Interviewer: What is the target?

Designer: Prefoldin subunit beta from an unclassified Candidatus Micrarchaeota archaeon. The site combines exposed strands with neighboring helices.

Interviewer: The target sequence is MAEQQLTEGQKKDLGDYQSLQQQMQMLMMQKQQLAVAQAENKAAVEAVEKAEGKVYRFAGSVLVEKDKTALKEELANEAETLELRAKVIDKQEKQARERLAALVKKLETEFGGAKGE

The starting 89-residue minibinder is MKIINLTFNALESKREVVIELVEIIQKHFKDSVEISKKAGGESGDPGLYSYEISIDFKSKKDPEKALVKLLSKNAKTFSKAFKYITINE

Predicted starting complex, target first:
């Protein structure tokens, strides 16, 4: 098809589509990072439970010995925080996916005509 | 003769840092240690592996302290891959 001039509405809808796709990619990355953090938290809980020696945390450029009792509480608090973040990200992902689906239908109507009416 | 076990978790994508850890220990202690590495199954979601590095310190006085000092010296590098490390005797 020869390239046609787009209406202002069509230009806005295409821009919104691109923005929403970028949002979806960011949410998927955040969801993956969160899943890793949850796995690391679970692995740390197991490691602390099994540890017979000392446990150390890498904190940037230093290594810090951790008290096991304090670390267990710290990890439990972290697990709660991660679970709450996971619920927020899930909600945001569902909302973004719904908006994207609606926009795709709108674009199909604007560019493809009334196929499937 | 003392055997020290390092255990930690690291993503598959950070395997190069695990290799570097072993190399740094071997280079620092040279012939005074013998190192074996064991990787377990994934911990939790895919891509996170459990590692155990066994270090046989043949004639080292207080090998745990020496090892902690070496890990601390290189903490900036190792913090890219590990959050926690357990040292067992």
């Amino acid at each position: 098809m020869a390239e046609q001039q787009l209406t202002e509405g069509q230009k806005k809808d295409l821009g919104d589509y691109q923005s929403l796709q970028q949002q979806m990619q960011m949410l998927m990355m955040q969801k993956q990072q969160l899943a890793v953090a949850q796995a690391e938290n679970k692995a740390a809980v197991e490691a602390v439970e099994k540890a017979e020696g000392k446990v150390y945390r890498f904190a940037g450029s230093v290594l810090v010995e951790k008290d096991k009792t304090a670390l267990k509480e710290e990890l439990a608090n972290e697990a709660e925080t991660l679970e709450l973040r996971a619920k927020v990200i899930d909600k945001q992902e569902k909302q973004a996916r719904e908006r994207l689906a609606a926009l795709v239908k709108k674009l199909e109507t604007e560019f493809g005509g009334a196929k499937g009416e | 003769m003392k055997i020290i076990n390092l255990t930690f978790n690291a993503l598959e994508s950070k395997r190069e840092v695990v290799i570097e850890l072993v190399e740094i220990i071997q280079k620092h202690f040279k012939d005074s240690v013998e190192i074996s590495k064991k990787a377990g199954g994934e911990s939790g979601d895919p891509g996170l592996y459990s590692y155990e590095i066994s270090i046989d310190f043949k004639s080292k006085k207080d090998p745990e302290k020496a090892l902690v000092k070496l890990l601390s010296k290189n903490a900036k590098t190792f913090s890219k891959a590990f959050k926690y490390i357990t040292i067992n005797e």

How do they meet?

Designer: The binder's fourth strand pairs with target K54, Y56 and F58, while its second helix lies across those strands. All structures and changes in binding here are predictions, not measurements. Each candidate mutates the reference, the best binder so far.

Interviewer: What about F78E+K83R?

Designer: Binder F78 packs against target F58, while K83 bonds to that residue's backbone and forms a salt bridge with target E78. The candidate is predicted to bind worse. Both positions keep their contacts, but glutamate is probably a poorer partner for an aromatic ring.

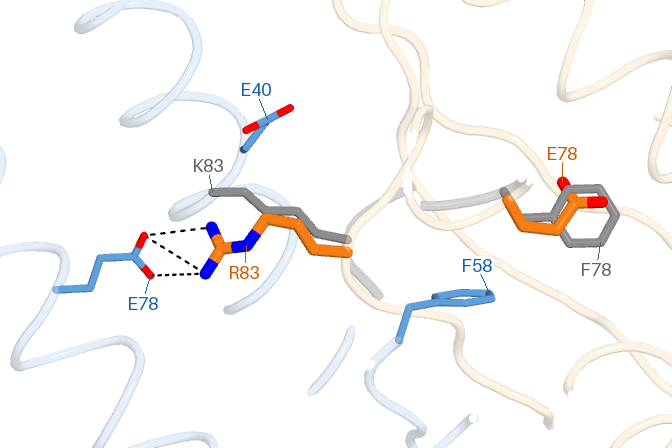
F78E+K83R near target E40, F58 and E78, with old side chains gray, new ones orange and target residues blue. Each close-up shows one of several predicted models, with close polar atoms joined by dashes; the discussion ignores those that don't recur across predictions.

Interviewer: And L11D+I87E?

Designer: L11, on the first strand, touches target V36; I87, on the fourth, covers target Y56 and pairs with K54. Predicted binding is far worse. Backbone pairing survives, but the V36 and Y56 contacts vanish, plausibly because carboxylates suit those surfaces poorly.

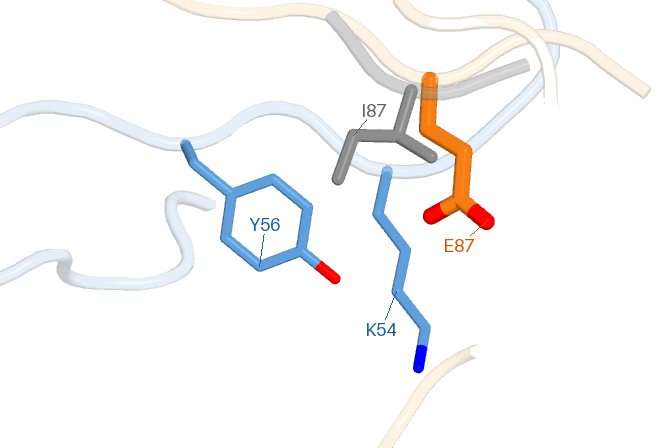
I87E beside target K54 and Y56.

Interviewer: What does I3K+V22A+L48I+S59D do?

Designer: Only L48, on the third strand, has steady contacts, with target A39 and E40. The set is predicted to be damaging. Isoleucine keeps both, while the second helix loses contacts with target G60 and S61. The cause is unclear.

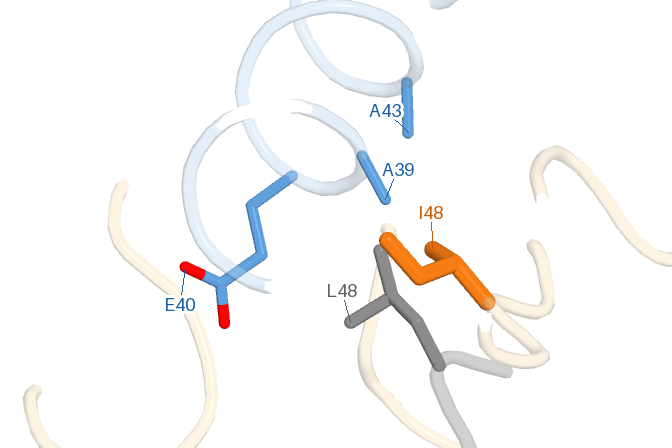
L48I with target A39, E40 and A43.

Interviewer: And L48I alone?

Designer: Replacing just that leucine over target A39 and E40 is predicted to be tolerated. Isoleucine packs similarly, so the previous loss probably involves the other mutations.

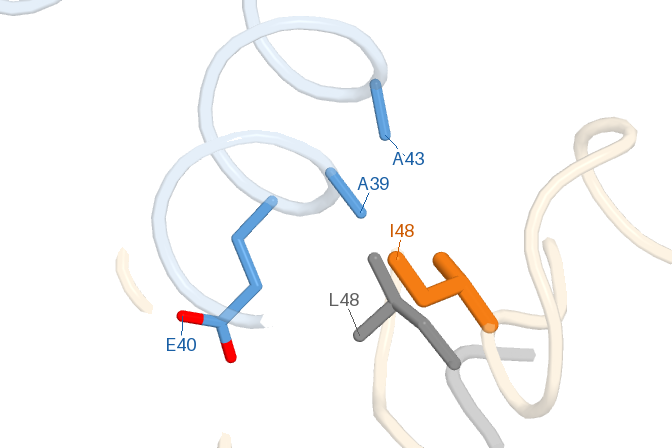
L48I alone, with target A39, E40 and A43.

Interviewer: How about N9Y+K76Q+Y84W+I87E?

Designer: N9 touches target A43, K76 target S61, and I87 target Y56. Y84, on the fourth strand, nestles among target A44, R57, L71 and L75. This is predicted to be severely damaging, with no reliable binding arrangement. Crowding by larger rings or the recurring I87E could be responsible.

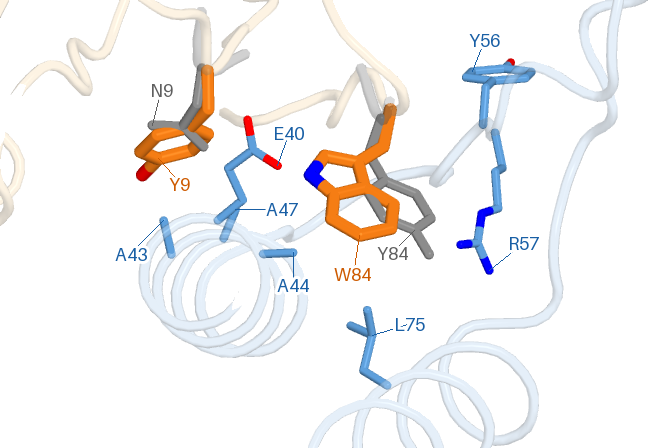
N9Y and Y84W amid target A43, A44, R57 and L75.

Interviewer: What happens with G44W+E64I?

Designer: Loop residue G44 has no steady contact, and E64, on the second helix, grazes target K54 and Y56. Predicted binding stays about level. Tryptophan reaches target A43 and E46, and isoleucine skims Y56; such peripheral contacts may add little.

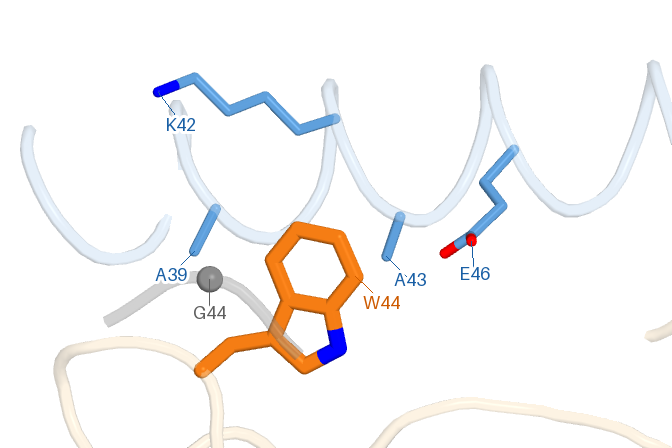
G44W near target A39, K42, A43 and E46.

Interviewer: And F82D?

Designer: F82, in the loop before the fourth strand, rests on target F58. The mutant is predicted to bind far worse. Aspartate hardly reaches the ring, and the second helix loses contacts with target G60, S61 and V62. The aromatic pairing likely anchors this region.

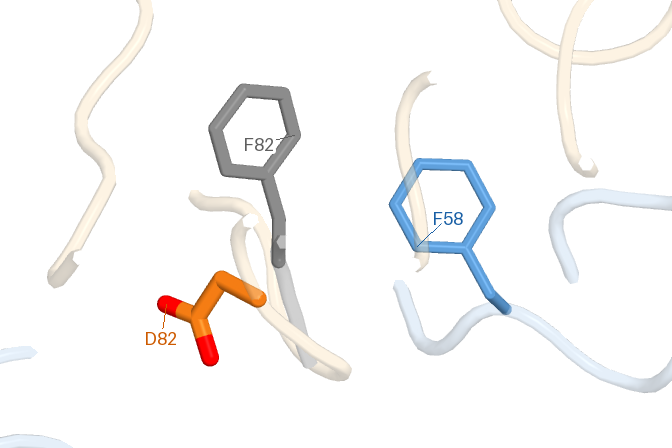
F82D beside target F58.

Interviewer: What about L71F?

Designer: Binder L71, on the second helix, meets target L63. The swap is predicted to be damaging. Phenylalanine keeps that contact, but the helix loses its hold on target G60, S61 and V62, suggesting that the ring displaces it.

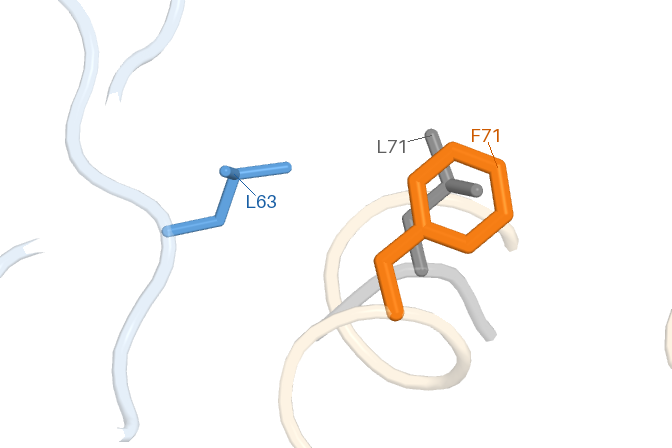
L71F beside target L63.

Interviewer: And F78W+F82Q?

Designer: Both phenylalanines lie against target F58. The candidate is predicted to bind much worse, and its placement is uncertain. That fits a need for nonpolar packing at binder position 82, although tryptophan may contribute.

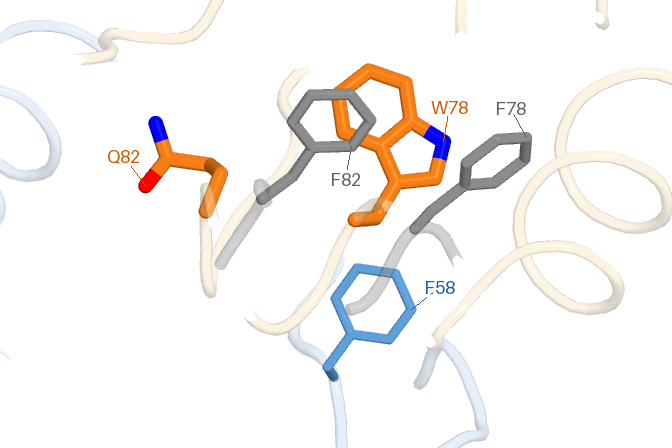
F78W+F82Q around target F58.

Interviewer: How does L11N fare?

Designer: It replaces the leucine on target V36 and is predicted to bind worse. Asparagine finds no steady partner, so a short polar side chain seems inadequate here.

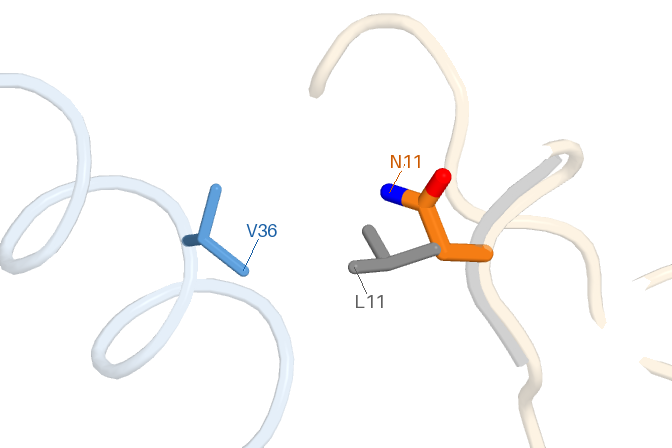
L11N near target V36.

Interviewer: And Y84I?

Designer: The tyrosine sits among target A44, R57, L71 and L75. This mutation is predicted to be advantageous, giving a new reference. Isoleucine retains target R57 and L71, while binder E64 gains target K54 and binder T86 gains target V55. A smaller hydrophobic residue may let the strand settle better.

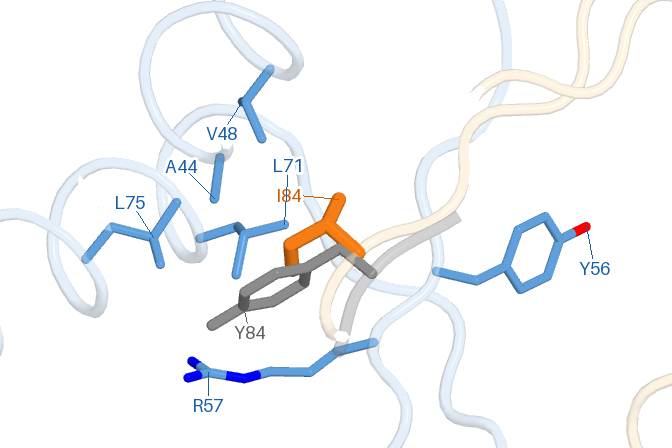
Y84I amid target A44, V48, R57, L71 and L75.

Interviewer: What about E64V+S72D+A75V+N88S?

Designer: On the second helix, E64 forms a salt bridge with target K54, S72 brushes target L63, and A75 touches target F58, S61 and V62. N88 bonds to the backbone of target G53. Together they are predicted to be tolerated. V75 keeps its partners and D72 stays marginal, while the salt bridge and N88's bond disappear, so neither looks essential.

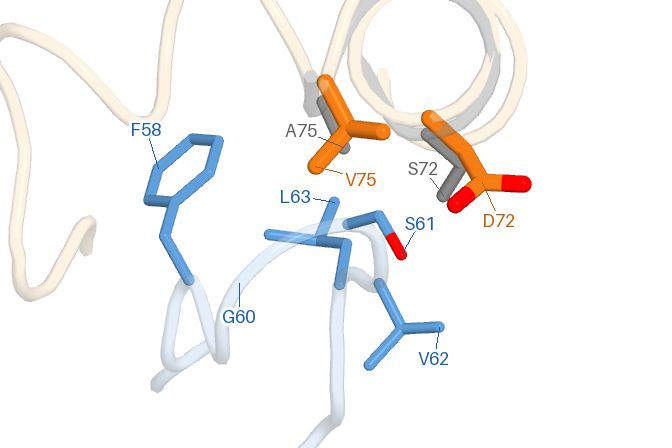
S72D and A75V near target F58, S61, V62 and L63.

Interviewer: And P46L?

Designer: This loop proline touches target V36 and A39. The change is predicted to be neutral. Leucine keeps only V36, suggesting a forgiving position.

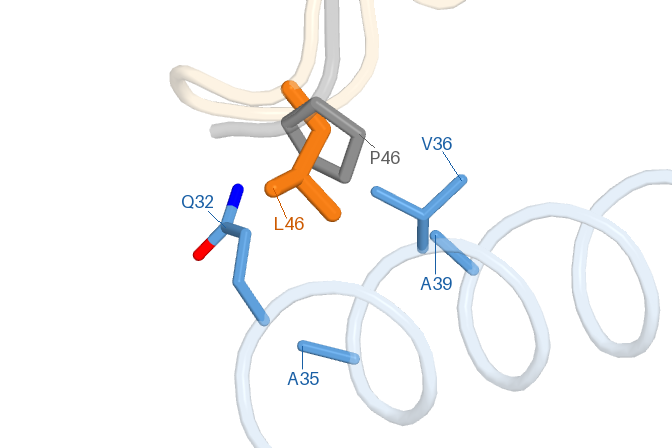
P46L near target Q32, A35, V36 and A39.

Interviewer: What does K83D+T86E do?

Designer: K83 now just pairs with the backbone of target F58, and T86, on the fourth strand, touches target A51 and V55. The candidate is predicted to bind better and becomes the reference. D83 keeps the pairing and adds a salt bridge to target R57; E86 hydrogen-bonds to the backbone of target E52 and G53. Either or both could explain the gain.

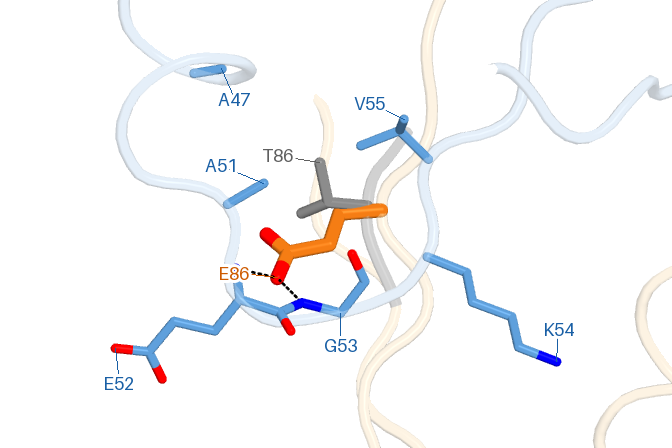
T86E near target A51, E52, G53 and V55.

Interviewer: And L11K+S72N?

Designer: L11 contacts target V36, and S72 now bonds to the backbone of target L63. Little change in binding is predicted. N72 keeps the bond and adds packing on L63, while K11 shifts to target E40. Lysine's length may preserve contact where shorter polar residues cannot.

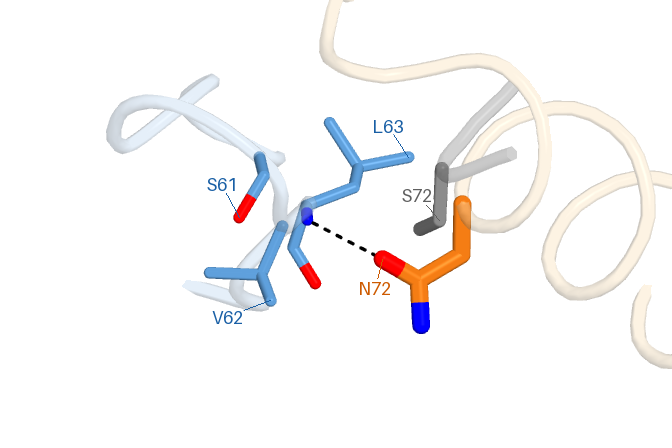
S72N beside target S61, V62 and L63.

Interviewer: What about G40A+S43A+S72N+S79T?

Designer: Loop residues G40 and S43 lack steady contacts; S72 bonds to target L63, and S79, on the second helix, touches target F58. The combination is predicted to be advantageous and is kept. N72 adds packing on target V62, T79 stays on F58, A40 grazes target A43, and binder E42 gains a salt bridge to target K42. The alanines might steady that loop, but no mutation can be credited alone.

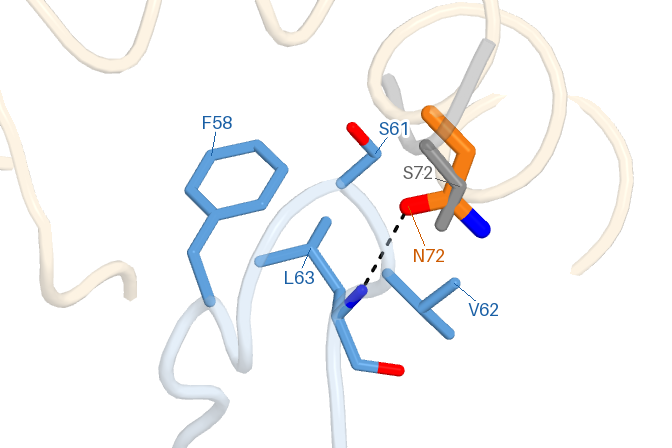
S72N with target F58, S61, V62 and L63.

Interviewer: Which design is best overall?

Designer: The one carrying G40A+S43A+S72N+S79T+K83D+Y84I+T86E, predicted to bind far better than the start.

Its sequence is MKIINLTFNALESKREVVIELVEIIQKHFKDSVEISKKAAGEAGDPGLYSYEISIDFKSKKDPEKALVKLLNKNAKTFTKAFDIIEINE

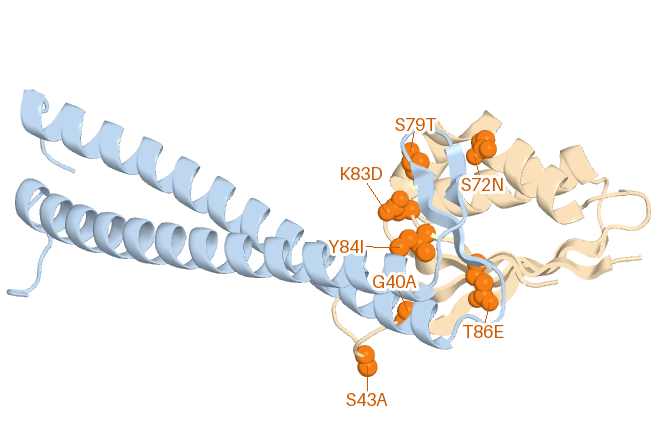
The final complex, with the target pale blue, the binder pale orange and side chains differing from the start as orange spheres.

Interviewer: So what does this target want?

Designer: The predictions favor backbone pairing from binder positions 83, 85 and 87, surrounded by well-fitted hydrophobic side chains: phenylalanine at 82 against target F58, isoleucine at 84 near target R57 and L71, isoleucine at 87 over target Y56, and leucine at 71 against target L63. Binder position 11 seems to need length to reach target V36 or E40.

With support only from combined mutations, they also favor aspartate at 83 facing target R57, glutamate at 86 by the target's E52–G53 loop, and asparagine at 72 bonding to target L63. They disfavor polar residues at 82, short polar ones at 11, a ring at 71 and, less certainly, glutamate at 78 or 87.